Side-chain replacements in a nanobody against a Devosia acetyltransferase

The target is a putative acetyltransferase from Devosia.

Target sequence: MSDSEILVRHARSSDSADIKALLDRSWRTHWAPHLDMGAWARYEAARPVEAYVDVYLGAMMVAERGGVVVGMYHLDDGMLHAIHVDSWAIGTGVGTVMMKEAERAGARRLDVRAFNARARAFYASRGWVEIDEHEDTEMGTPVRSIIMERL

Starting nanobody, numbered sequentially along the chain: EVQLVESGGGLVQPGGSLRLSCAASGRTLSIHYMAWFRQAPGQEREFVAGIKWIRIELLYADSVRGRFTNSRDNSKNTLYLQMNSLRAEDTAVYYCAAIERGKYVYGDDPEEYDYWGQGTLVTVSS

Backbone model:
Amino acid sequence: MSDSEILVRHARSSDSADIKALLDRSWRTHWAPHLDMGAWARYEAARPVEAYVDVYLGAMMVAERGGVVVGMYHLDDGMLHAIHVDSWAIGTGVGTVMMKEAERAGARRLDVRAFNARARAFYASRGWVEIDEHEDTEMGTPVRSIIMERL
Amino acid sequence: EVQLVESGGGLVQPGGSLRLSCAASGRTLSIHYMAWFRQAPGQEREFVAGIKWIRIELLYADSVRGRFTNSRDNSKNTLYLQMNSLRAEDTAVYYCAAIERGKYVYGDDPEEYDYWGQGTLVTVSS
């Protein structure tokens, strides 16, 4: 059976809850294990996913498979602010489809946490180059981040 | 050197709205955090709203949460503050500020900021 086609489209207001849930799962799965309990508490109090989606939904793209939102990305003027595949859909081609679409639309720069080896390897495999490293925080916890560019 | 220029201040009635802009120029690629602060006469400068840049995170003071919205336009290097449901206690000079790359701790301490605009006056009065 062929997999359902992955459709990349503009986010709609009806996608808001699904995008928020996807981003929350992504943070809890991929960021939270590298952070301290203070970061968890600040995340719960600040609700950063809700704030982000409430402002930027109209600039988001979603990847849909079989009527289900399985990924999202946010691109503005060459800056790829976010790209996430829902945890259960990782390794099924969704990330590649979204990344290809973002690259065609002009994505040239992104920031990836140094601890995210899987993402760094994925971007490198697509020709993205690590050009700088800087200190940042994730919900108040010190982290290192890597700036990557596509030439 | 980074230059920040605020605009959009003015006189408005309670319940009204204003949109402030902060245009950034110069070595703007080195900026990773931007925020709005405000200062009323006789008061200390206080944090209003901030935005972490590449990995977007929107931060608000409790007194403005739900009324003010912070956003940034990459193509114009401009930070916006949409202020709705304005109250007399929102009267202040509003400052745009930025932090260069480096460790970021909450962002509500003015001492952490490397660059400041000259300010724009917002007056909320009947």

Every structure and outcome here is computed, and none comes from a binding measurement.

1. The first round makes K52D and E57W in the binder's CDR2 loop. K52 hydrogen-bonds to target T137, and E57 rests against target M139. The pair is predicted to be strongly deleterious, so the starting design remains the current lead. The variant has no reliably modelled binding position. Reversing a charge beside the target's acidic D136 and E138 is a plausible cause, although the bulky tryptophan may contribute.

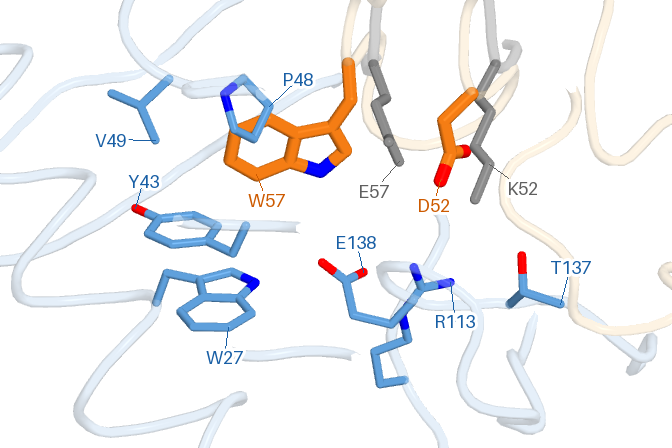
K52D and E57W with target R113, T137 and E138, showing old side chains in gray, new ones in orange and target residues in blue. Throughout, dashed lines are the polar contacts of just the one model drawn; the text goes by what most predictions agree on, which may be fewer bonds.

2. Next come Y33F, at a CDR1 position without steady target contact, and E57R, at the residue touching target M139. The modelled interaction gets much weaker. R57 reaches target P48 and forms a salt bridge with target E138. Binder R55 trades packing for a salt bridge with target D111, while binder N74 loses packing and a hydrogen bond at target D76. The new charge pairs apparently fail to offset what is disturbed.

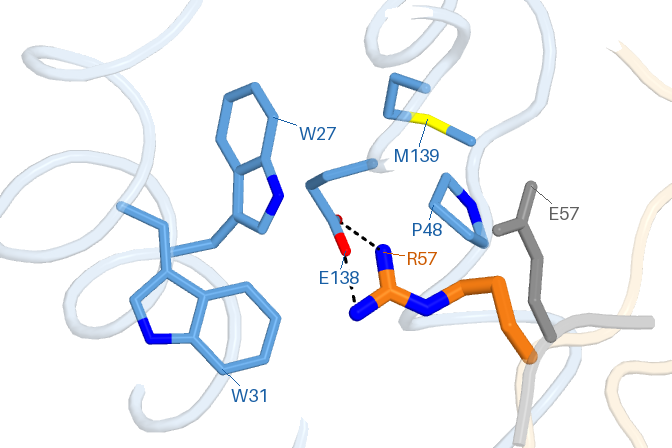
E57R with target P48, E138 and M139.

3. This round combines I54L in CDR2 with R101L in CDR3. I54 lies against target M79, L110 and D111, while R101 touches target H134 and forms a salt bridge with target D132. The variant is predicted to bind more tightly and becomes the current lead. L54 exchanges target L110 for I147 and keeps its backbone hydrogen bond to target H81. L101 retains the histidine contact without the salt bridge. Better nonpolar fit may explain the gain, but neither replacement is tested alone.

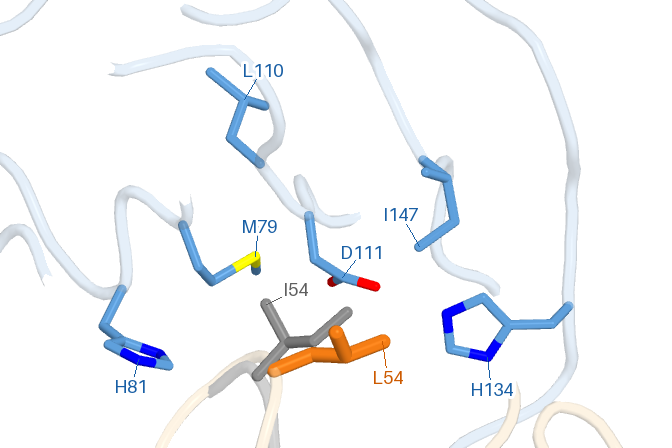
I54L with target M79, H81, L110, D111 and I147.

4. I51P, E57D and L58P all fall in CDR2. I51 touches target Y56, E57 grazes target T137 and M139, and L58 sits on target helix residues A51 and V55. The combination is computed to be highly unfavorable, and no dependable complex emerges. Proline restricts the backbone and lacks an amide hydrogen, so two of them may distort the loop.

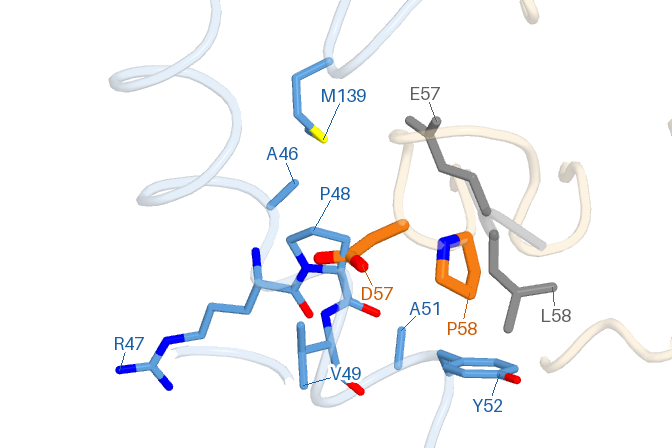
L58P and E57D, laid onto the earlier design's pose, with target A51, Y52 and M139.

5. The replacements are R55N and G102Y. Binder R55 contacts target W31, D111 and the like-charged R113, while G102 only brushes target H134 and E135. The change is predicted to be neutral and is not kept. N55 hydrogen-bonds to target D111 and still meets R113, but not W31, and Y102 adds little contact. Binder L101 loses target H134, and binder N74 loses a hydrogen bond to target D76. Relief of charge repulsion may balance these losses.

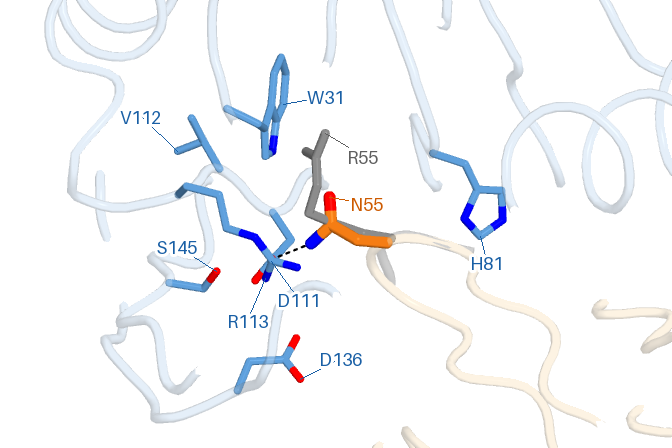
R55N with target W31, D111 and R113.

6. I56M and L58D alter the binder's contacts with a target helix. I56 nestles against target Y52, Y56 and the strand residue H81, and L58 against target A51 and V55. Binding is predicted to be far weaker, and the nanobody cannot be placed with confidence. A carboxylate on this nonpolar surface is probably costly, and flexible methionine may fit less snugly than isoleucine.

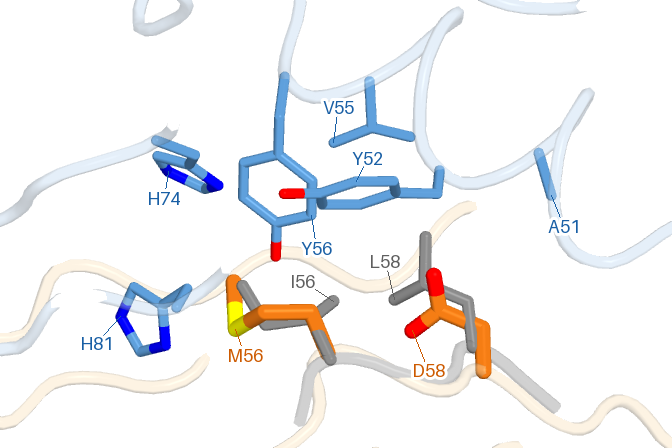
I56M and L58D with target A51, Y52, V55, Y56 and H81.

7. This round makes H32N, L54R and L58I. H32 in CDR1 hydrogen-bonds to target D136, L54 touches target M79, D111 and I147, and L58 covers target A51 and V55. The modelled interaction gets stronger, and all three enter the current lead. N32 only grazes target D136, but R54 forms a salt bridge with target D111, despite lying near target R109, and I58 extends its contacts to target Y56. Binder W53 and E57 gain packing against target Y56 and M139 respectively, while binder R55 leaves target W31. The salt bridge and fuller helix coverage could both contribute.

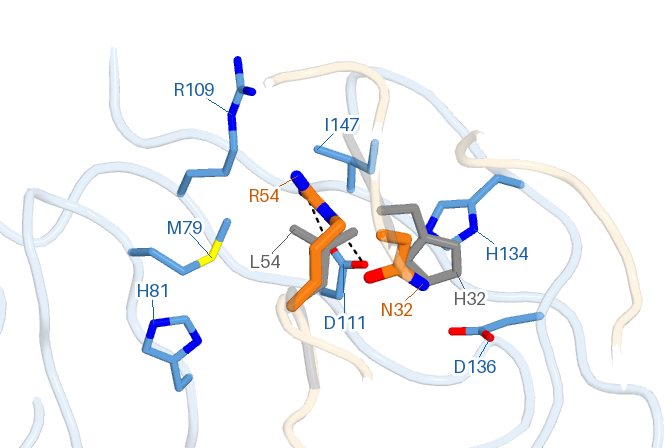
L54R and H32N with target M79, R109, D111 and D136.

8. K52L and W53N change adjacent CDR2 residues. K52 forms a salt bridge with target D136 and hydrogen-bonds to T137. W53 lies against target Y56 and H81, with a backbone hydrogen bond to the latter. The pair is predicted to be severely deleterious, leaving no trustworthy binding geometry. Leucine cannot supply lysine's polar bonds, and asparagine lacks tryptophan's broad ring, so either loss could be responsible.

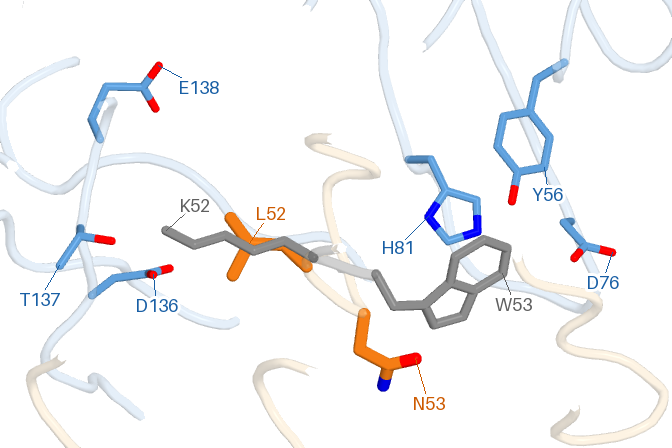
K52L and W53N with target Y56, H81, D136 and T137.

9. Next are R54Q, I58V and L101R. R54 pairs with target D111, I58 covers target A51, V55 and Y56, and L101 touches target H134. The variant is predicted to bind much more weakly. Q54 keeps the packing but loses the salt bridge, and V58 scarcely reaches the helix. R101 regains its bridge to target D132 but sits near the positive target R109, and binder E57 loses target M139. Since an uncharged residue served at position 54 earlier, reduced helix contact and repulsion at 101 are plausible contributors.

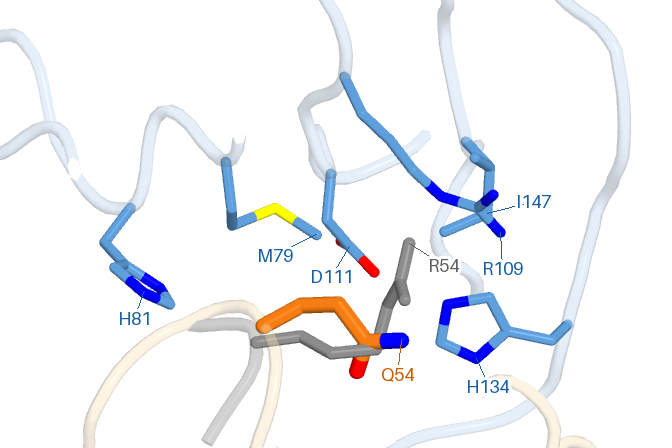
R54Q with target M79, H81, R109 and D111.

10. N32L, I58Y and V105I span all three binding loops. N32 grazes target D136, I58 rests on the target helix, and the V105 backbone hydrogen-bonds to target T137. The set is computed to be very unfavorable and yields no convincing bound arrangement. Tyrosine may be too large at 58, but there are no reliable contacts to identify the cause.

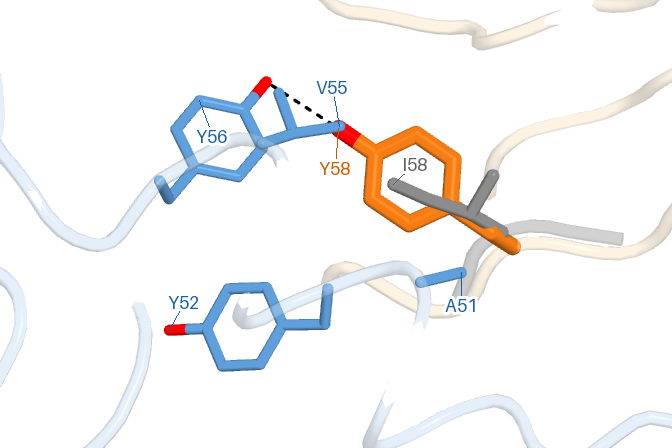
I58Y with target A51, Y52, V55 and Y56.

11. This round tries N32V, R55V and G102H. N32 and G102 touch the target only lightly, whereas R55 contacts target D111 and R113 and hydrogen-bonds to the D111 backbone. The modelled interaction becomes far weaker. V55 retains only packing against target D111, V32 and H102 remain marginal, and binder W53 loses its packing with target Y56 and H81. Valine may be too short at 55, though replacing the flexible glycine could also matter.

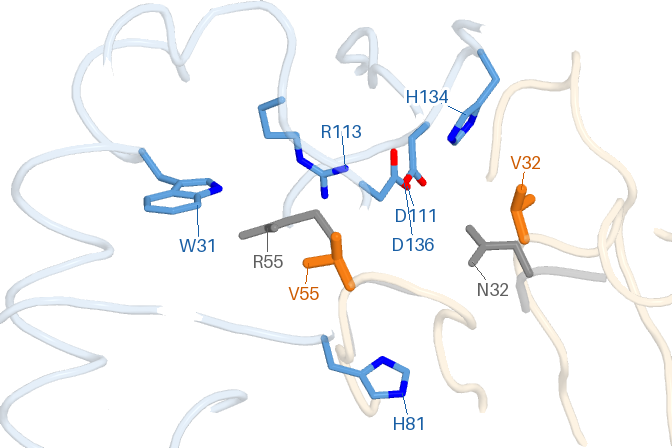
R55V and N32V with target D111, R113, H134 and D136.

12. E57D and Y106K both face a target loop. E57 touches target M139 and hydrogen-bonds to its backbone, close to the like-charged E138, while Y106 lies on target G140. The replacements are predicted to be strongly deleterious, and the binder's placement becomes uncertain. Aspartate may fall short of the loop, and lysine offers no flat ring to lay over the glycine.

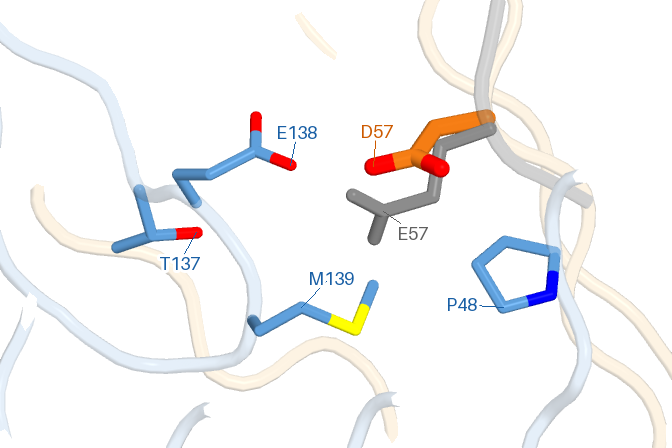
E57D with target T137, E138 and M139.

13. R54F and R55I replace neighboring binder arginines. R54 forms its salt bridge with target D111 near R109, and R55 lies against target D111 and R113. The pair is predicted to be beneficial and is carried into the current lead. F54 keeps the packing with target M79 and D111 and the backbone bond to H81. I55 contacts target W31 as well as D111 and R113, and binder N32 gains a hydrogen bond to target D136. Nonpolar packing with less repulsion from the target's arginines likely outweighs the lost salt bridge.

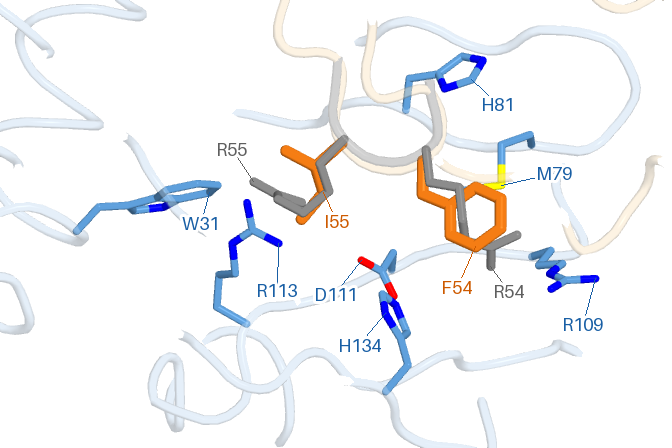
R54F and R55I with target W31, M79, R109, D111 and R113.

14. F54R is paired with V105A. F54 rests on target M79 and D111, and V105 just brushes target T137. The effect is predicted to be neutral, so the current lead stands. R54 recovers the salt bridge but loses target M79. The A105 backbone hydrogen-bonds to target T137, and binder Y106 gains target R42 and M139. These exchanges seem to cancel, hinting that I55 mattered more than F54 in the previous round, although V105A clouds the comparison.

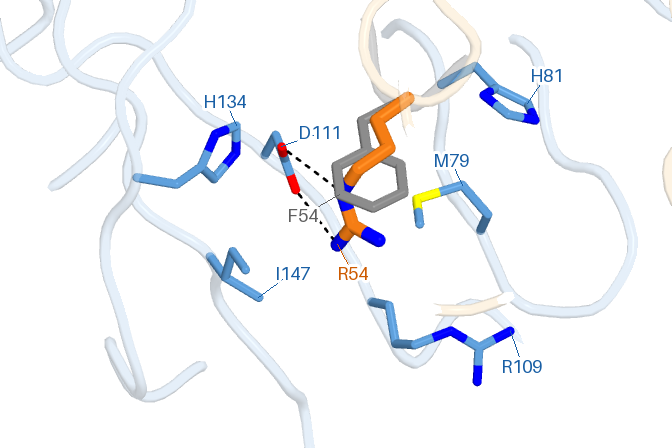
F54R with target M79, H81, R109 and D111.

15. This round makes I56E and I58F. Binder I56 contacts target Y52, Y56 and H81, and I58 contacts target A51, V55 and Y56. The variant is predicted to bind far more weakly, with no well-defined complex. Burying a charge among aromatic rings is probably costly, and phenylalanine may crowd the helix.

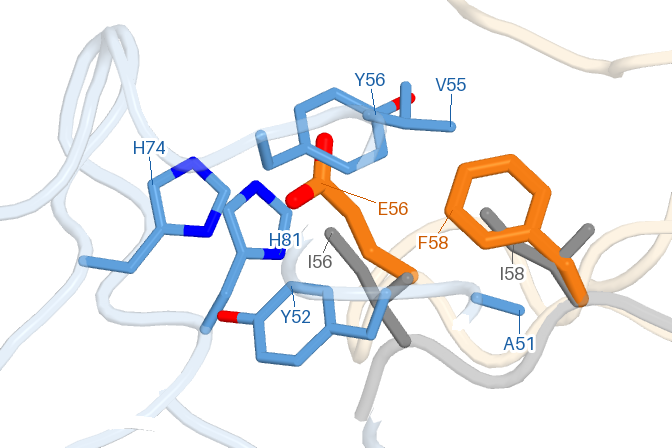
I56E and I58F, laid onto the earlier design's pose, with target A51, Y52, V55, Y56 and H81.

The best design overall comes from round 13. It carries H32N, I54F, R55I, L58I and R101L relative to the start, and is predicted to bind much more tightly than that design, with a confidently modelled interface.

Final sequence: EVQLVESGGGLVQPGGSLRLSCAASGRTLSINYMAWFRQAPGQEREFVAGIKWFIIEILYADSVRGRFTNSRDNSKNTLYLQMNSLRAEDTAVYYCAAIELGKYVYGDDPEEYDYWGQGTLVTVSS

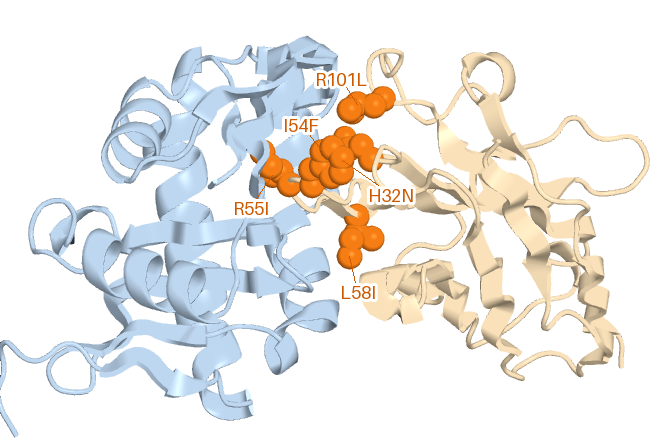
The whole final complex, with the target pale blue, the binder pale orange and side chains that differ from the start as orange spheres.

The predictions favor an interface carried by CDR2. Binder I51, W53, I56 and I58 cover the target helix bearing A51, Y52, V55 and Y56, with isoleucine preferred at binder position 56 and isoleucine or leucine at 58. Binder position 54 accepts leucine, arginine or phenylalanine while its backbone bonds to target H81, and isoleucine at 55 suits the surface formed by target W31, D111 and R113. Along target residues 136 to 139, the favored partners are polar: N32 and K52 for D136, K52 again for T137, and a full-length glutamate at 57 for M139. In CDR3, L101 covers target H134 and I147, and Y104 rests on target T137.

The predictions disfavor designs that put acidic residues or proline against the helix, place valine or an aromatic ring at 58, or replace binder K52, W53 or E57. These replacements all came in combinations, so their individual costs remain inferences. Overall, close nonpolar fit with the polar anchors preserved is favored more consistently than added salt bridges.